Designing a minibinder against bacterial glutathione-disulfide reductase

The target is a bacterial glutathione-disulfide reductase, possibly a single domain of it.

Target sequence: MPGCELAITSNEAFDLKALPARILIQGGGYIAVEFAGLFRALGSQVTLVQRADVVLRGFEDEVRAHLTAEMERAGIALKCGRTLTSISRHDGGKRVELSDGSHVDVDEVMLAIGRVPNTRDLGLEAVGVDCDTVGAVKVDAHSRTSVPSIYAVGDVTNRVNLTPVAIREGHAFADSVFGQKPWTVDHALIATAVFSEPEIGTVGLTEAAARATGHEVDIYKADFRPLKATLSGNPSRMLFKLVVDARTDKVLGCHIVGDAASEMIQLAAVAVGMGATKADFDRTVAVHPTAAEELVTLRTKAN

Starting binder: SRRRKARRLLYDAFDEFADDDDDDDDDDALVPDPADDDDDERILVIAVADDNVAVLAANDDGDVRVLFRRRRRR

Here is the predicted structure of the unmutated complex.
Amino acid sequence: MPGCELAITSNEAFDLKALPARILIQGGGYIAVEFAGLFRALGSQVTLVQRADVVLRGFEDEVRAHLTAEMERAGIALKCGRTLTSISRHDGGKRVELSDGSHVDVDEVMLAIGRVPNTRDLGLEAVGVDCDTVGAVKVDAHSRTSVPSIYAVGDVTNRVNLTPVAIREGHAFADSVFGQKPWTVDHALIATAVFSEPEIGTVGLTEAAARATGHEVDIYKADFRPLKATLSGNPSRMLFKLVVDARTDKVLGCHIVGDAASEMIQLAAVAVGMGATKADFDRTVAVHPTAAEELVTLRTKAN
Amino acid sequence: SRRRKARRLLYDAFDEFADDDDDDDDDDALVPDPADDDDDERILVIAVADDNVAVLAANDDGDVRVLFRRRRRR
């Protein structure tokens, strides 16, 4: 779009010499929400603009709603359902025109609309390797490309773009092709953290995904102010949500918003990956007083 | 067996690639065309979180070699 050369990317944000007093961030993914929270915590006036209705497409719906409410409470101006149409210099700063005909005047513009896979100029097209519209190498569950002798793992496939996942995909390739022990990475069981404010930790299926694949589910959740926040007068709230298979009692998914969610989800991911049941959670003696004790004290179905 | 050696060397290569700080990039290197080669090597294209791409070749004889590495230009 016109004036995009006046904007910075996430890489350039690390090189800023001074904190912008006013910043507009375009994007709705984890990069956008992380930088919005960072700049806001440092004192910037933050506007976040994104095409979709709610940030973090693909995450649990209640997590998305909870983060949205917390971002607004923190003073981040959310302008959803809009795109940038132009950027121009204005009064020593930058004017951003939006698709709804409005404008926002800021000191800095950051485009955080995600990265494309680093697949350009590798010769993939010439050798017949199929890529999707953003340049991701198309692969099956065993990391096979459209060319039988060529495999792809990691961020070039745009599945789960994390270093530990790329390593696991590589291990599965080596074991399957050379080790006579075929297996594949189950991407649904990979825990993810978003370092927004508040943090998010998630593993397994969202409620919507579980229902869409035919699971009958029981939902257990808590939305509360942690003790630390009540003592400081901080209105921040936490969300804990378990998605449970009603037939088998297995915890299909665990979704947390709040301080230390990233640390909590790392541990919960072990239990979920082992096939832990809601009963397994319930019989675990709570560590009181902690926020994490909520994971083992969710007694009442919310559905 | 020779396949087990290839497996072990691939594991080692993945660990090194994931931890590697960038040395020399080969910006002009390309993935080999298997149609031009009678050897049944497997080519692995891998990238990790820093947008570093490596292309490796491995075969059943236990040979594993890094063909090239490349970083996204800044």
């Amino acid at each position: 779009m016109p004036g995009c050369e006046l904007a910075i990317t996430s890489n350039e944000a690390f090189d800023l010499k001074a904190l912008p007093a006013r910043i507009l961030i375009q994007g709705g993914g984890y990069i956008a929400v992380e930088f919005a929270g960072l700049f806001r915590a440092l004192g910037s006036q933050v506007t976040l603009v994104q095409r979709a209705d709610v940030v973090l497409r693909g995450f649990e719906d209640e997590v998305r709603a909870h983060l949205t409410a917390e971002m607004e409470r923190a003073g981040i101006a959310l302008k959803c359902g809009r795109t940038l149409t132009s950027i121009s210099r204005h009064d020593g700063g930058k004017r951003v025109e939006l698709s709804d005909g409005s404008h926002v005047d800021v000191d800095e513009v950051m485009l955080a609309i995600g990265r494309v896979p680093n697949t350009r100029d590798l010769g993939l097209e010439a050798v017949g390797v199929d890529c999707d519209t953003v340049g991701a190498v198309k692969v099956d569950a065993h990391s096979r490309t459209s060319v039988p002798s060529i495999y792809a793992v990691g961020d070039v496939t745009n599945r789960v773009n994390l270093t530990p996942v790329a390593i696991r995909e590589g291990h599965a390739f080596a074991d399957s092709v050379f080790g006579q022990k075929p297996w594949t990475v189950d991407h649904a069981l990979i825990a993810t953290a978003v370092f927004s404010e508040p943090e998010i930790g998630t593993v397994g299926l969202t409620e919507a995904a579980a229902r869409a694949t035919g699971h009958e589910v029981d939902i257990y959740k808590a939305d509360f102010r942690p003790l630390k926040a009540t003592l400081s007068g901080n209105p921040s709230r936490m969300l804990f949500k378990l998605v449970v298979d009603a037939r088998t009692d297995k915890v299909l998914g665990c979704h947390i918003v709040g301080d230390a969610a990233s640390e909590m989800i790392q541990l919960a991911a072990v239990a979920v990956g082992m096939g832990a049941t809601k009963a397994d959670f319930d019989r675990t003696v709570a560590v009181h007083p902690t926020a994490a004790e909520e994971l083992v004290t969710l007694r009442t179905k919310a559905n | 067996s020779r396949r087990r050696k290839a497996r072990r060397l691939l594991y080692d290569a993945f660990d090194e690639f994931a931890d590697d700080d960038d040395d020399d990039d080969d910006d002009d290197a390309l993935v080999p065309d298997p149609a031009d080669d009678d050897d049944d090597e497997r080519i692995l294209v891998i990238a990790v979180a820093d947008d570093n791409v490596a292309v490796l070749a491995a075969n059943d004889d236990g040979d594993v070699r890094v063909l090239f590495r490349r970083r996204r230009r800044r």

All structures and outcomes here come from computation, and none has been measured in an experiment.

What verdict would you give F17I for binding the target? Favourable; predicted binding goes up. Neither phenylalanine nor isoleucine keeps a steady hold on the target from this binder loop. Elsewhere, binder Pro34 gains contact with target Val147, and binder Arg42 with target Phe178, while binder Val53 and Arg70 lose contacts. The benefit is presumably indirect. F17I enters the working design, on which each new substitution is made.

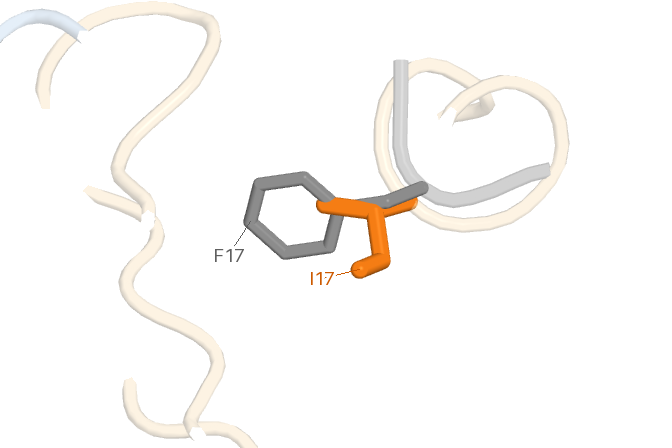
F17I, with the old side chain gray and the new one orange; target residues, blue in other close-ups, are too distant to be drawn. Dashes in these pictures mark polar contacts in a single prediction; the discussion ignores those that don't recur across predictions.

In terms of binding, is A47V an improvement or a regression over the working design? A predicted regression, so alanine stays. In the binder's first strand, Ala47 forms backbone hydrogen bonds with target Val153 and Asp155 and nestles against Asp155 and Val156. Valine merely rests on target Val153. Its branched side chain probably holds the backbones too far apart to pair.

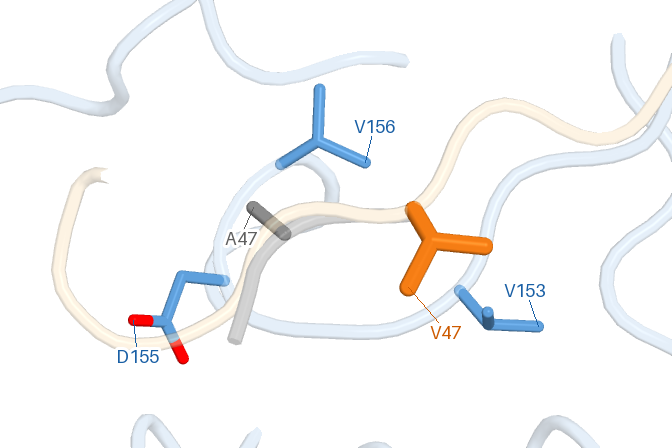
A47V with target Val153, Asp155 and Val156.

Would the A18I design bind better or worse than the working design? Far worse, by prediction. Binder Ala18, in a loop, only grazes target Thr163 and Ile167, whereas isoleucine presses against Ala166 and Ile167 of that helix. Meanwhile binder Arg42 loses target Tyr151 and Val177. The extra bulk may buy local contact at the expense of the wider fit.

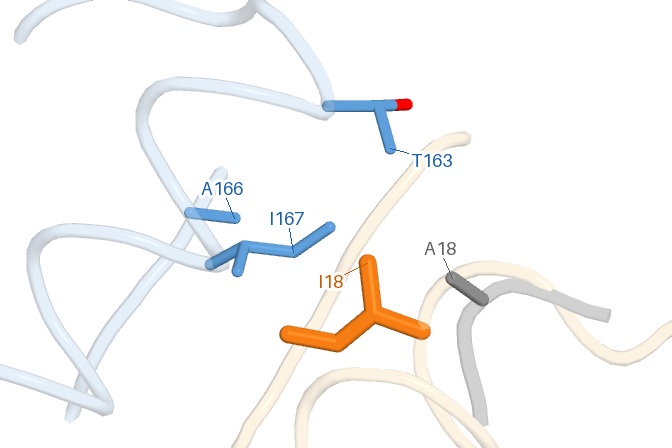
A18I beside target Thr163, Ala166 and Ile167.

What is your verdict on D51L? Strongly unfavourable; modelled binding drops sharply. Binder Asp51 reaches from a loop to form a salt bridge with target Arg115. Leucine still touches that arginine and keeps the backbone hydrogen bond to target Asn118, but it has no charge to offer. The lost salt bridge is the likely cost.

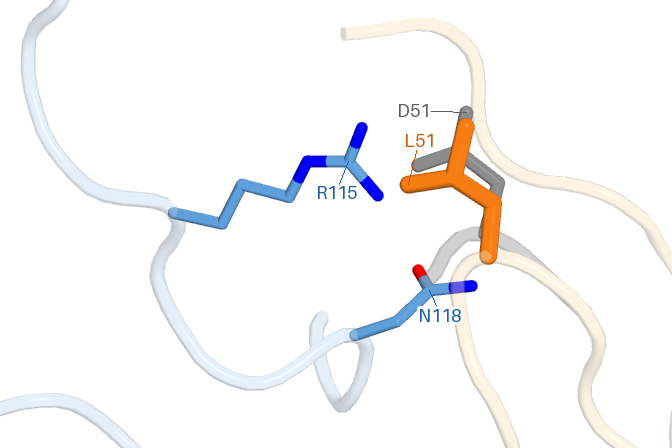
D51L with target Arg115 and Asn118.

Is R71D an improvement or a regression? A large regression in computed binding. Arg71, in the binder's third strand, only brushes target Asn118, and aspartate makes no lasting contact. So small a local loss does not explain the result. Binder Pro34 also leaves target Val127 and Val147, so reversing the charge may disturb how the binder folds or sits.

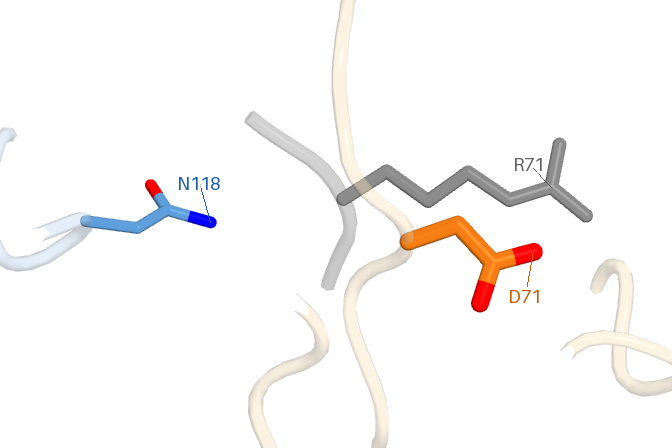
R71D near target Asn118.

Would D33N bind better or worse? Neither; the prediction is about the same, and aspartate stays. In this binder loop, both residues lean on target Val127. They are nearly alike in shape, but asparagine is neutral, which suggests that the charge matters little here.

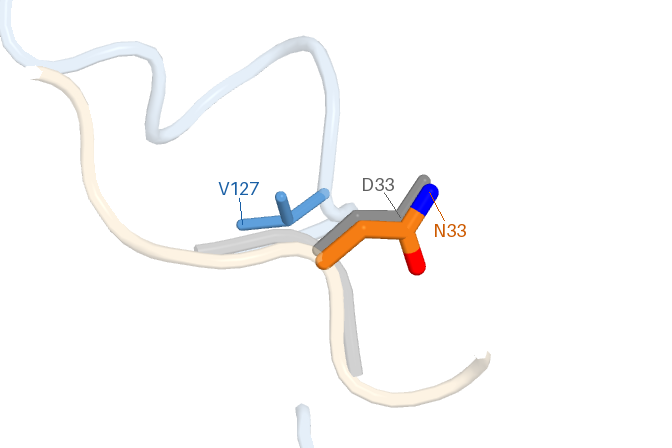
D33N with target Val127.

How would you judge D33G? Strongly unfavourable; predicted binding falls a long way. Glycine has no side chain to lay against target Val127, and the neighbouring binder Pro34 loses target Val127 and Ile150. New hydrogen bonds from binder Arg70 do not make up for it. Glycine's flexibility may also loosen the loop.

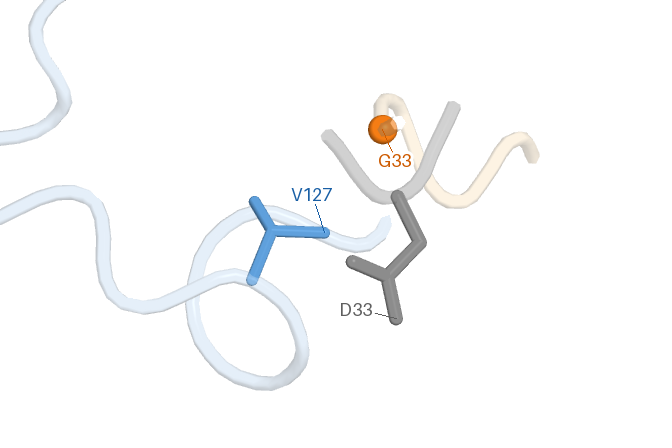
D33G with target Val127.

Is D33I a step forward or back from the working design? A step back in modelled binding. Isoleucine only skims target Leu122, Leu124, Val127 and Ile150, and binder Val31 loses its backbone hydrogen bond with target Leu122 and its contact with Leu124. Taken together, the substitutions at binder position 33 suggest that the shape of aspartate or asparagine supports this loop better than a branched hydrocarbon does, even beside a hydrophobic patch.

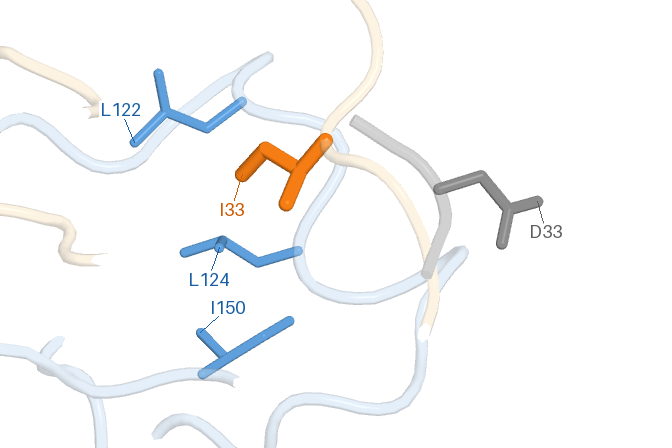
D33I, with the old binder laid onto the new pose, near target Leu122, Leu124 and Ile150.

Would you expect D50A to bind better or worse? Worse, as computed. This binder loop position hydrogen-bonds to target Asp155 through its backbone, and alanine keeps that bond, so the direct contacts leave the decline unexplained. Aspartate often stabilises turns, and it may do so here.

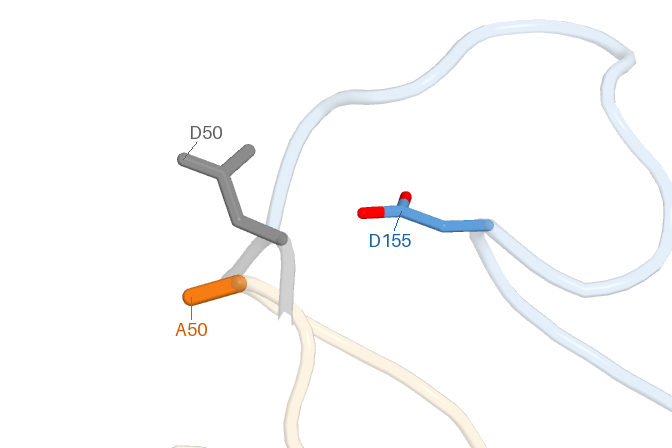
D50A beside target Asp155.

What verdict does R70Q deserve? Strongly unfavourable; predicted binding goes far down. From the binder's third strand, Arg70 hydrogen-bonds to the backbone of target Asp121 and lies against Leu122. Glutamine is shorter and uncharged, and may be unable to do both jobs. The modelled complex is too uncertain, however, to say what it touches.

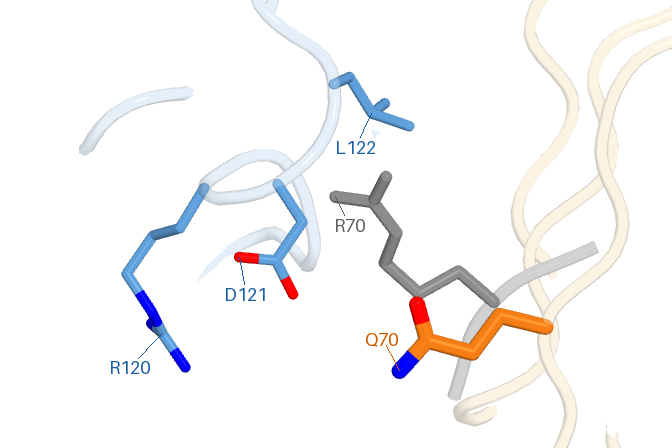
R70Q with target Arg120, Asp121 and Leu122.

Is L30N an improvement or a regression? A regression in computed binding. Leu30, in a binder loop, rests against target Leu122. Asparagine still touches it and adds a hydrogen bond to the backbone of target Gly123. A polar group must shed water to make such a bond, so this is probably a poor exchange for leucine meeting leucine. The working design still carries only F17I.

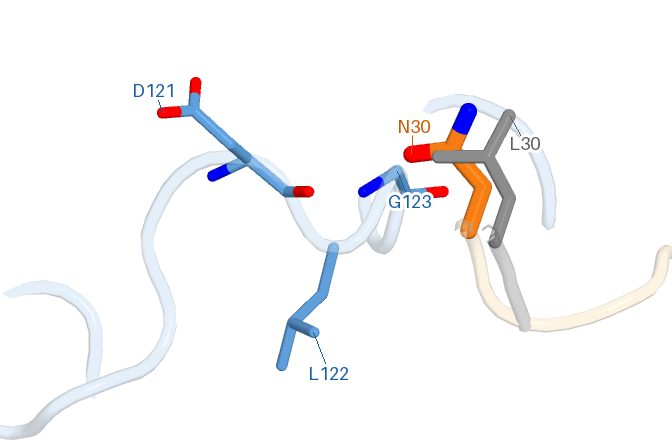
L30N beside target Asp121, Leu122 and Gly123.

Would V48E bind better or worse than the working design? Better, by prediction, and it is carried forward. Val48, in the binder's first strand, touches target Thr163. Glutamate instead hydrogen-bonds to the backbones of target Asn118 and Val156 and lies against both residues and Asp155. Its own backbone pairs with target Val153 and Asp155, as binder Ala47 did earlier, suggesting that the strand has shifted. The new bonds appear to outweigh the nearby negative charge of target Asp155.

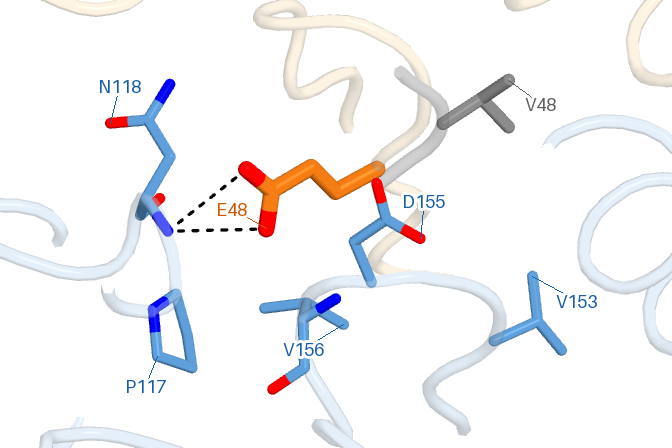
V48E, with the old binder laid onto the new pose, among target Pro117, Asn118, Val153, Asp155 and Val156.

What verdict would you give A49M? Neutral; predicted binding is flat, and alanine stays. Ala49, also in the binder's first strand, has only glancing contact with target Asp155, Thr163 and Ala166. Methionine reaches target Ala166 and Ile167, but binder Asp15 loses its hydrogen bond to target His171. Gain and loss may cancel.

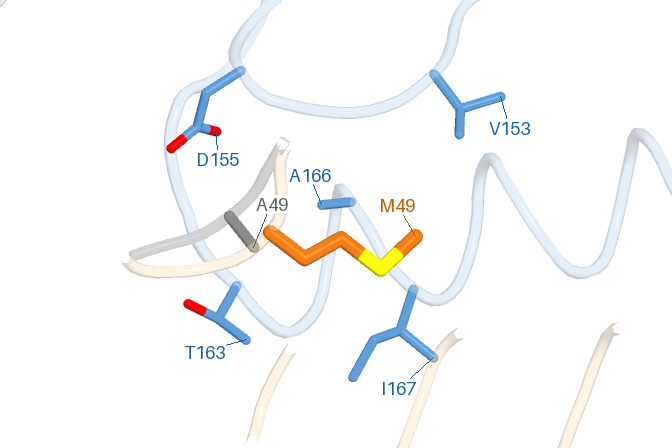
A49M with target Val153, Asp155, Thr163, Ala166 and Ile167.

Is L44I an improvement or a regression? Neither; it is predicted to perform on par, so leucine remains. At this point in the binder's first strand, both residues pair with the backbones of target Ser149 and Tyr151 and sit against Ile150. Either hydrophobic shape seems to serve while that pairing holds.

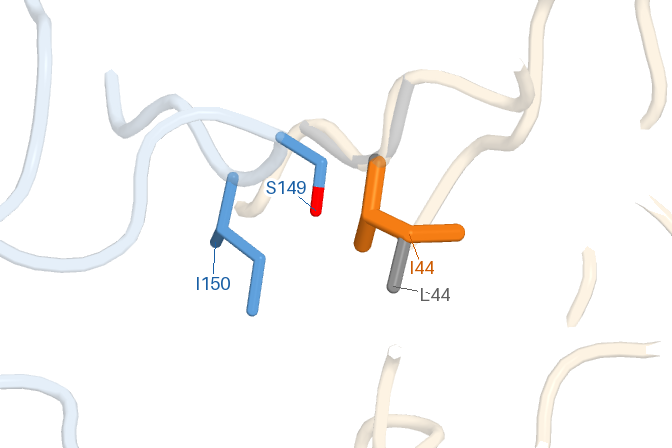
L44I beside target Ser149 and Ile150.

Would R72H bind better or worse? About the same, as modelled, and arginine is kept. In a binder loop, Arg72 hydrogen-bonds to the backbone of target Val116 while touching the likewise positive Arg115. Histidine keeps the bond, avoids that meeting of charges and touches target Asn118, to which binder Asp51 and Arg70 gain backbone hydrogen bonds. The contacts do not explain why this brings no advantage.

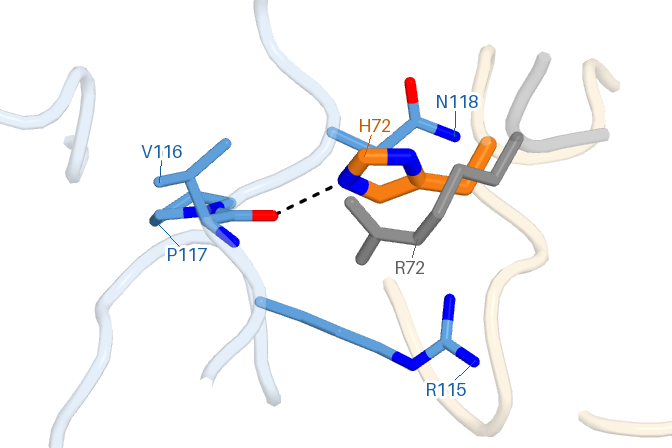
R72H with target Arg115, Val116, Pro117 and Asn118.

The best design overall carries F17I and V48E. It is predicted to bind far better than the starting binder, and its interface is modelled with confidence.

Final binder: SRRRKARRLLYDAFDEIADDDDDDDDDDALVPDPADDDDDERILVIAEADDNVAVLAANDDGDVRVLFRRRRRR

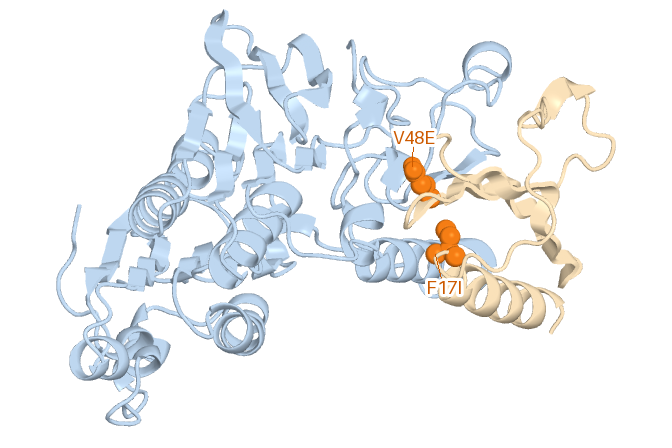
The whole final complex, with the target pale blue, the binder pale orange, and the F17I and V48E side chains as orange spheres.

So what does this target want from a binder? The predictions favour a strand that pairs its backbone with target Ser149, Tyr151, Val153 and Asp155, here through binder Leu44, Ile46 and Glu48. Leucine or isoleucine serves at 44, and glutamate at 48 adds side-chain hydrogen bonds to the target backbone. Alongside, the binder helix lays Leu10, Tyr11 and Phe14 over the target helix from Gly170 to Phe178, and binder Arg7 forms a salt bridge with target Asp175, although no substitution tests these helix contacts.

Around the target stretch from Arg115 to Val127, the predictions favour a binder with hydrophobic leucine at 30, aspartate or asparagine at 33, a negative charge at 51 and a long arginine at 70. They also prefer binder Ile17, Asp50 and Arg71 to the alternatives tried, for reasons that direct contacts do not reveal. They discourage branched bulk at binder positions 18 and 47, glycine or isoleucine at 33, and giving up a salt bridge or a hydrophobic pairing for a new contact of another kind.